Researcher: The target is a nuclear transport factor 2 family protein from Kribbella: MTATETLLELEDQLWRANREGDGSFYAHWLREDALAVSKYGIIDKAAAVPGIQANHSPYLRTPRTDEKVIIVDENTAVITYRVEVTVLLDGQEAQFPSYASTVWNNTSGDWRVVFHQQTAL

The starting nanobody, numbered sequentially like the target, is: EVQLVESGGGLVQPGGSLTLSCAASGFTVSRYAMAWYRQAPGKKRELVAFITTDGSTEYMDSVKGRFTISRDNAKNSVYLQMNSLRAEDTAVYYCAAALWFLSSVSWGQGTLVTVSS

This is the structural model for those sequences.
């Protein structure tokens, strides 16, 4: 698999882990200094891992479109896309679209997330 | 085991005030952005206010100056002080933890606020 294909699969697994509340996946694949930014502010890995584990609002679907991978260098890449999260609220589907960016880095030996941002649409 | 329990809703006259409370268990509210959403019958659930981990607050335009979100870390609780209530504020209000990374949100069961004469 190319580096691009590997990173796209890792990004997909990151969203699978979100849909399933898999905090163990986040504990492994987020670098220790990872930060995430949204309209809600900035949080770190120490909050993100237990937050995912604690959240059990099942996402029905999280399709991504317009995916692009920017290879910055041998150690760093950026993935960008549009994502549309569908959740069930009181028996009705609700959709929350965003543009997103994730920065991956492998200086620790394996690819890990160092940064993620979502801009709500 | 994670729970968000809203309380403090009720019937109030226009111009009145209510304080909504959200008690959290199974996680520490100070580690997350916390939010209030509301949903009126037949409408989409909308973000009313949020408070970040560092205490910054944001409000939807129609409630600015009337509503105040706050957090009490010792009680592991979040509040929404609602003043100058209007009929259009009638809704079920939901506490939410912005459990971030890919926009995860955890919800309570809601508390009904009815503003009518």
């Amino acid at each position: 698999m190319t580096a691009t294909e590997t990173l796209l699969e890792l990004e997909d697994q990151l969203w699978r882990a979100n849909r399933e509340g898999d905090g163990s996946f986040y504990a492994h694949w987020l670098r220790e200094d990872a930060l995430a930014v949204s309209k809600y502010g900035i949080i770190d890995k120490a909050a993100a891992v237990p937050g995912i584990q604690a959240n059990h609002s099942p996402y029905l679907r999280t399709p991504r479109t317009d995916e692009k991978v920017i290879i910055v260098d041998e150690n760093t890449a950026v993935i960008t896309y549009r994502v549309e999260v569908t959740v069930l609220l009181d028996g009705q589907e609700a959709q929350f679209p965003s543009y997103a960016s994730t920065v991956w880095n492998n200086t620790s030996g394996d690819w890990r997330v160092v940064f993620h941002q979502q801009t709500a649409l | 085991e994670v729970q968000l329990v809203e309380s403090g809703g009720g019937l109030v006259q226009p111009g009145g005030s209510l304080t909504l409370s959200c008690a959290a268990s199974g996680f520490t509210v100070s580690r997350y952005a916390m939010a209030w959403y509301r949903q009126a019958p037949g409408k989409k659930r909308e973000l009313v206010a949020f408070i970040t981990t560092d205490g910054s607050t944001e409000y939807m335009d129609s409630v600015k100056g009337r509503f105040t979100i706050s957090r009490d870390n010792a009680k592991n609780s979040v509040y929404l002080q609602m003043n100058s209530l209007r009929a259009e504020d009638t809704a079920v209000y939901y506490c939410a933890a912005a459990l971030w990374f890919l926009s995860s949100v955890s919800w309570g069961q809601g508390t009904l606020v009815t503003v009518s004469s």

Modeller: All structures and binding effects here come from evaluating computed interfaces, not from measurement.

Researcher: What does changing the binder's tryptophan 100 to serine in CDR3 do?

Modeller: It is predicted to strengthen binding, so this candidate becomes the parent. Tryptophan rests against target Leu35, Ala36, Ile43 and Ala48, whereas serine hydrogen-bonds to target Asn18, replacing binder Ser104 there. Binder Phe101 leaves target Leu14 and gains Ala34 and Leu35, while binder Tyr32 reaches target Ile43. The smaller residue may let these rings settle in.

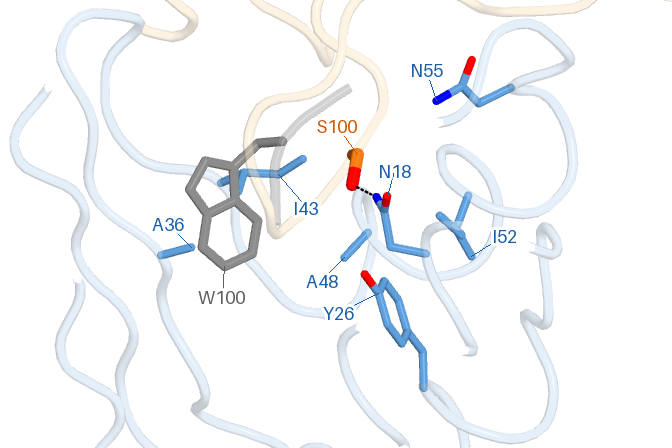
Tryptophan 100 to serine, with the old side chain gray, the new one orange and target residues, including Asn18 and Ile43, blue. Each close-up shows one of several predicted models, with close polar atoms joined by dashes; a bond that most other predictions lack is treated as absent in the text.

Researcher: And threonine 52 to methionine, in CDR2?

Modeller: Predicted binding weakens, and the parent stays. Threonine only grazes target Tyr40. Methionine reaches target Gly41, but hydrogen bonds from binder Leu102 and Ser104 to target Tyr59 and Asn55, respectively, disappear. The added bulk may shift the binder.

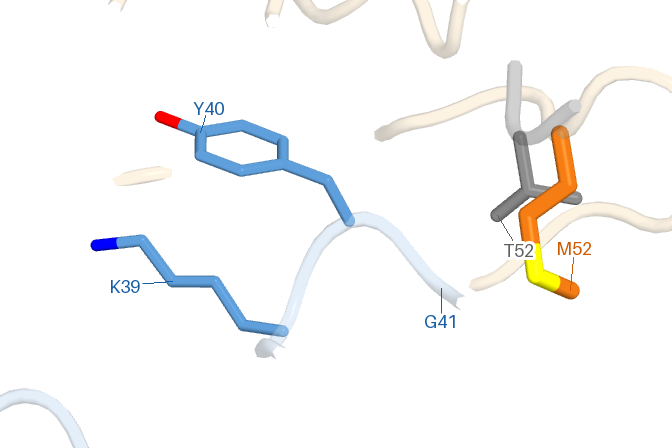
Threonine 52 to methionine, beside target Lys39, Tyr40 and Gly41.

Researcher: How does tyrosine 32 to methionine fare in CDR1?

Modeller: It is predicted to weaken binding greatly. Tyrosine lies against target Ile43, Ala47 and Gly51 and hydrogen-bonds to the backbone of Ala47 and Gly51. The candidate cannot be placed reliably, so methionine's contacts are unknown.

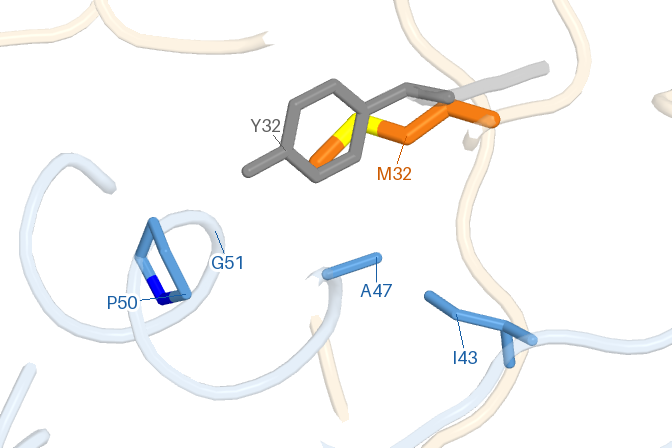
Tyrosine 32 to methionine, with target Ile43, Ala47 and Gly51.

Researcher: What about leucine 99 to tyrosine, in CDR3?

Modeller: Binding is expected to weaken. Leucine touches target Gly51, Ala54 and Asn55. Tyrosine hydrogen-bonds to the backbone of Gly51 and Asn55 but packs only against Gly51. Although hydrogen bonds also form elsewhere, CDR3 loses some contact with target Tyr59, suggesting that the larger ring displaces the loop.

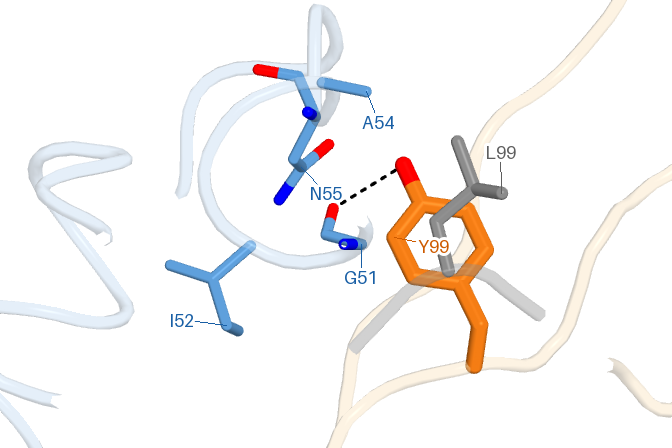
Leucine 99 to tyrosine, near target Gly51, Ala54 and Asn55.

Researcher: And tyrosine 32 to aspartate?

Modeller: A large loss of binding is predicted. No trustworthy arrangement of the complex emerges, but a short, charged side chain seems a poor substitute for a ring lying along the target helix at Ala47 and Gly51.

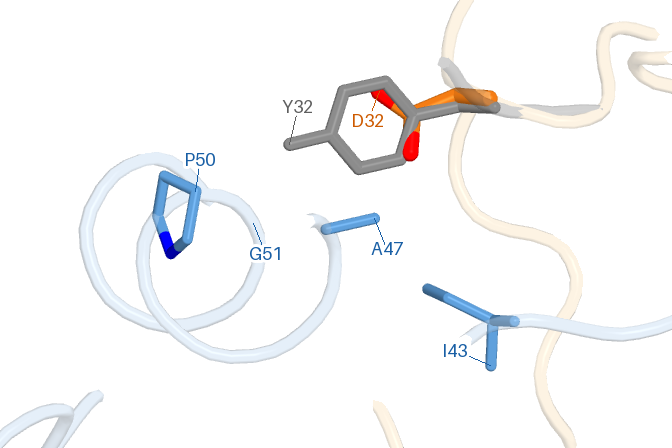
Tyrosine 32 to aspartate, overlaid on the parent's pose, with target Ile43, Ala47 and Gly51.

Researcher: What happens with valine 105 to leucine, in CDR3?

Modeller: This mutation is predicted to strengthen binding and is carried forward. Either residue sits against target Tyr40. Leucine's longer reach may fit that ring better, though the contacts show no difference.

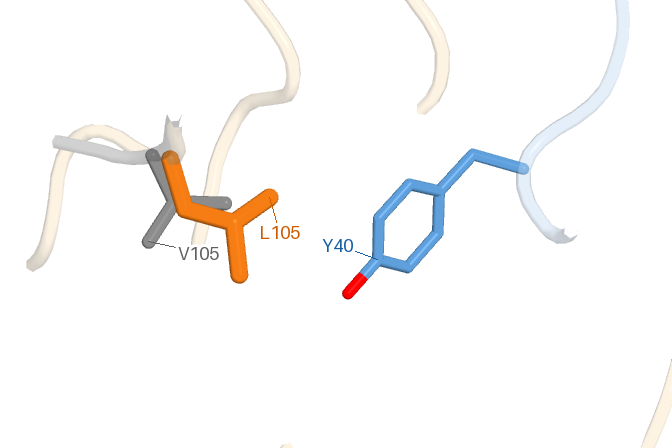
Valine 105 to leucine, beside target Tyr40.

Researcher: How about threonine 52 to phenylalanine?

Modeller: It weakens predicted binding. Phenylalanine turns threonine's glancing touch on target Tyr40 into packing, and binder Ser103 gains contacts too. However, binder Ala33 and Tyr37 lose their hold on that tyrosine, and binder Leu99 leaves target Asn55. As with methionine, bulk here seems to cost contacts elsewhere.

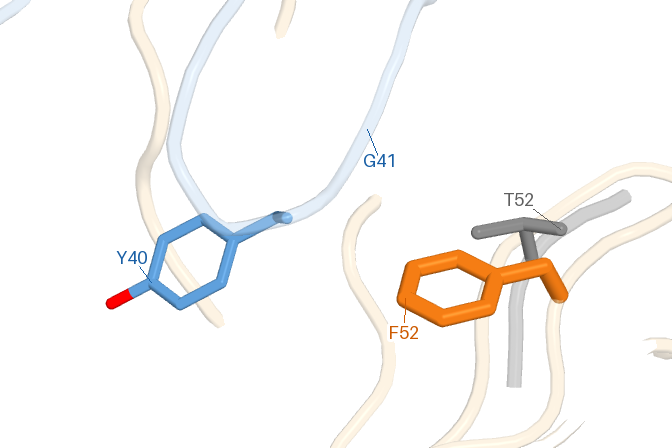
Threonine 52 to phenylalanine, with target Tyr40 and Gly41.

Researcher: What does arginine 31 to tyrosine do in CDR1?

Modeller: The prediction is weaker binding. Arginine hydrogen-bonds to the backbone of target Ala46, while tyrosine merely brushes Ala47. Binder Leu99 also loses target Ala54. The missing hydrogen bond is a plausible cause.

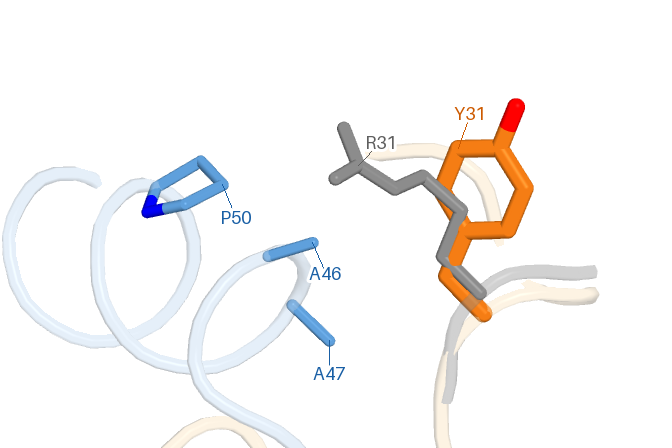
Arginine 31 to tyrosine, near target Ala46, Ala47 and Pro50.

Researcher: And tyrosine 32 to isoleucine?

Modeller: Modelled binding weakens sharply. Isoleucine hardly reaches target Ala47, and its side chain cannot make tyrosine's hydrogen bonds. Binder Arg31 and Leu99 lose contacts along the same stretch, while CDR2 gains some at target Tyr40 and Ile42, as though the binder tilts away from the helix.

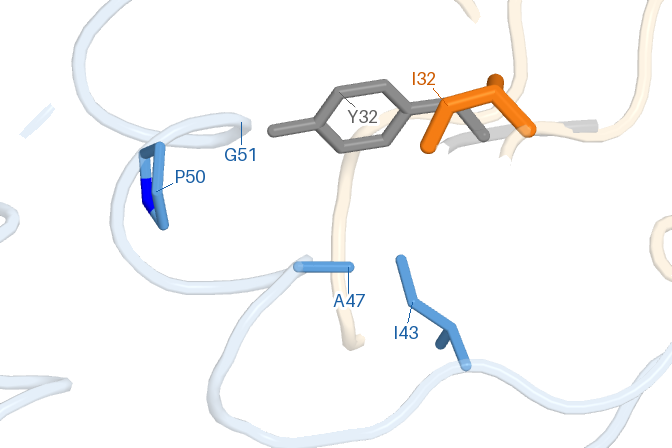
Tyrosine 32 to isoleucine, with target Ile43, Ala47 and Gly51.

Researcher: What about serine 103 to glycine, in CDR3?

Modeller: Binding is predicted to strengthen, making this candidate the parent. Serine only skims target Ser38, Tyr40, Tyr59 and Gln118, whereas glycine makes a backbone hydrogen bond to Tyr59. Glycine's flexibility probably helps the loop adopt the shape this requires.

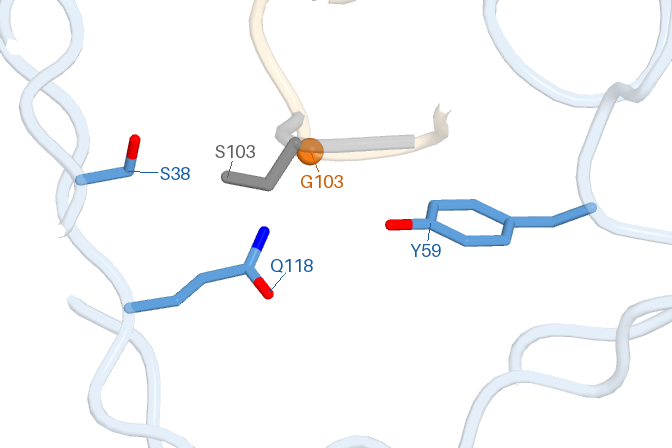
Serine 103 to glycine, among target Ser38, Tyr59 and Gln118.

Researcher: How does phenylalanine 50 to lysine fare in CDR2?

Modeller: It is expected to weaken binding. Phenylalanine lies against target Lys39 and Tyr40. Lysine instead hydrogen-bonds to the Lys39 backbone, and binder Leu47 also loses target Tyr40. That polar link apparently cannot replace nonpolar packing around the ring.

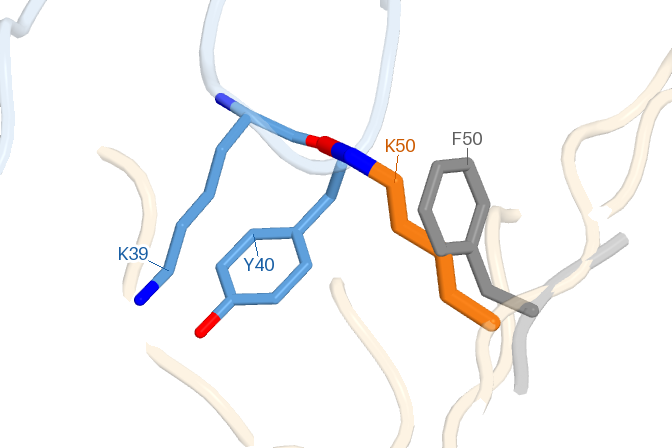
Phenylalanine 50 to lysine, beside target Lys39 and Tyr40.

Researcher: And serine 104 to proline, in CDR3?

Modeller: Much weaker binding is predicted. Proline keeps serine's contacts with target Tyr59 and adds Val85, but forfeits the hydrogen bonds to Asn18 and Asn55. Binder Arg45 also loses its salt bridge to target Asp90, and binder Leu102 its bond to target Tyr59. Proline's rigidity may compound the loss of the hydroxyl.

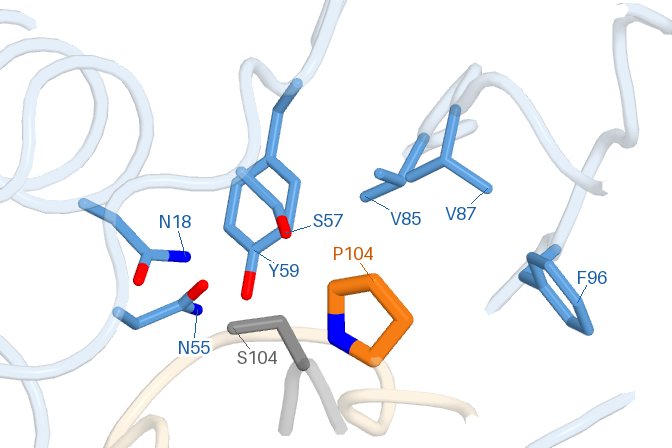
Serine 104 to proline, with target Asn18, Asn55, Tyr59 and Val85.

Researcher: What happens with tyrosine 32 to arginine?

Modeller: This is predicted to weaken binding severely. Arginine retains the packing and hydrogen bond at target Ala47 but loses Ile43 and Gly51. Together with the other substitutions here, that suggests tyrosine's flat ring and hydroxyl suit this surface unusually well.

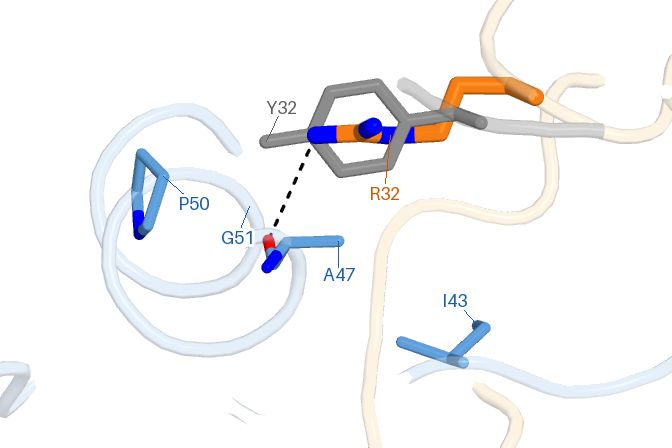
Tyrosine 32 to arginine, near target Ile43, Ala47 and Gly51.

Researcher: What does arginine 31 to tyrosine do in the current parent?

Modeller: Predicted binding is about the same, and arginine stays. In this parent, which carries Gly103, arginine only grazes target Ala46, Ala47 and Pro50, and tyrosine brushes Ala47. There is now no hydrogen bond to lose, which may explain the different outcome.

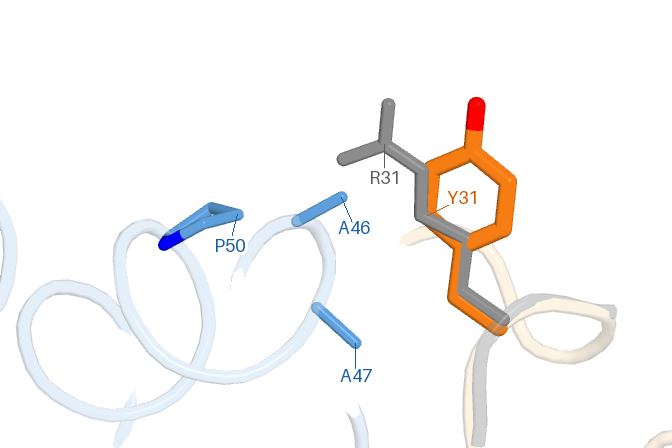
Arginine 31 to tyrosine, with target Ala46, Ala47 and Pro50.

Researcher: And leucine 99 to valine?

Modeller: It leaves modelled binding essentially unchanged, so the parent keeps leucine. Valine holds target Gly51 and Asn55 while giving up Ala54, which suggests that contact matters little.

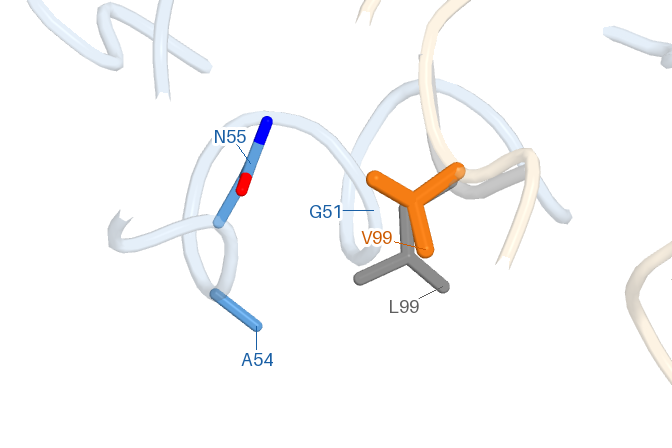
Leucine 99 to valine, beside target Gly51, Ala54 and Asn55.

Researcher: How about serine 104 to phenylalanine?

Modeller: That mutation is predicted to weaken binding. Phenylalanine keeps target Tyr59 and reaches Val87, but like proline it drops the hydrogen bonds to Asn18 and Asn55. Binder Leu102 again loses its bond to target Tyr59. Extra packing seems a poor trade for this polar network.

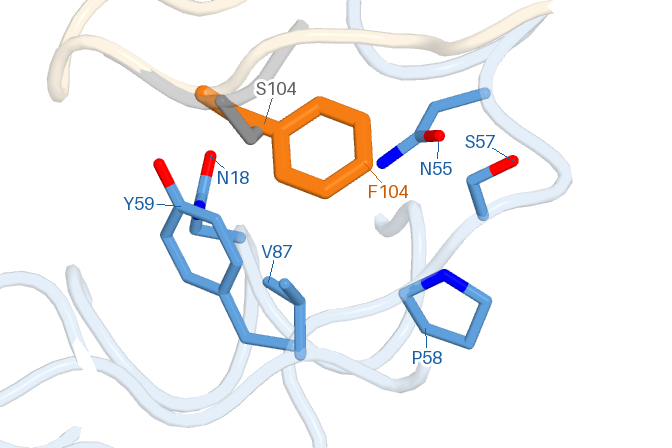
Serine 104 to phenylalanine, with target Asn18, Asn55, Tyr59 and Val87.

Researcher: Which candidate is best overall?

Modeller: The one combining tryptophan 100 to serine, valine 105 to leucine and serine 103 to glycine. It is predicted to bind far more strongly than the start, with moderate confidence in its modelled interface.

Its sequence is: EVQLVESGGGLVQPGGSLTLSCAASGFTVSRYAMAWYRQAPGKKRELVAFITTDGSTEYMDSVKGRFTISRDNAKNSVYLQMNSLRAEDTAVYYCAAALSFLGSLSWGQGTLVTVSS

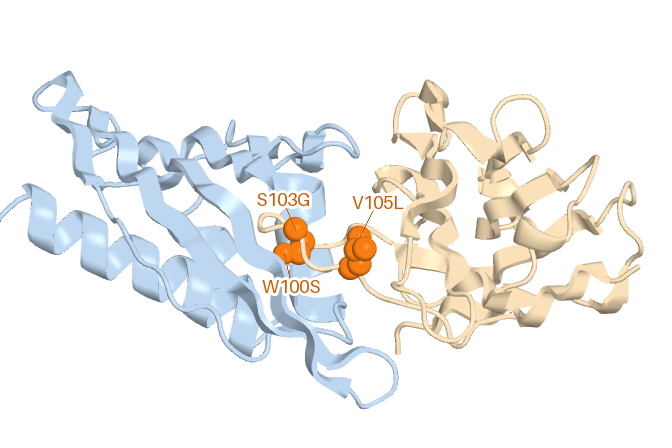
The final complex, with the target pale blue, the binder pale orange and side chains that differ from the start as orange spheres.

Researcher: What does this target want from a binder?

Modeller: The predictions favor tyrosine at binder position 32, against the target helix at Ala47 and Gly51, with leucine or valine at binder position 99 nearby. Around target Tyr40, they favor nonpolar packing from binder Phe50 and Leu105.

In CDR3, they favor small residues that hydrogen-bond to target Asn18, Asn55 or Tyr59: serine at 100 and 104, and glycine at 103. Binder Phe101 and Leu102 occupy a largely hydrophobic region including target Trp15, Tyr26 and Leu35, and framework Arg45 and Tyr94 engage target Asp90, though no candidate varies these positions.

The changes to avoid, by these predictions, are replacing binder Tyr32, adding bulk at 52, placing lysine at 50 or proline at 104, and putting large aromatic rings at 99, 100 or 104.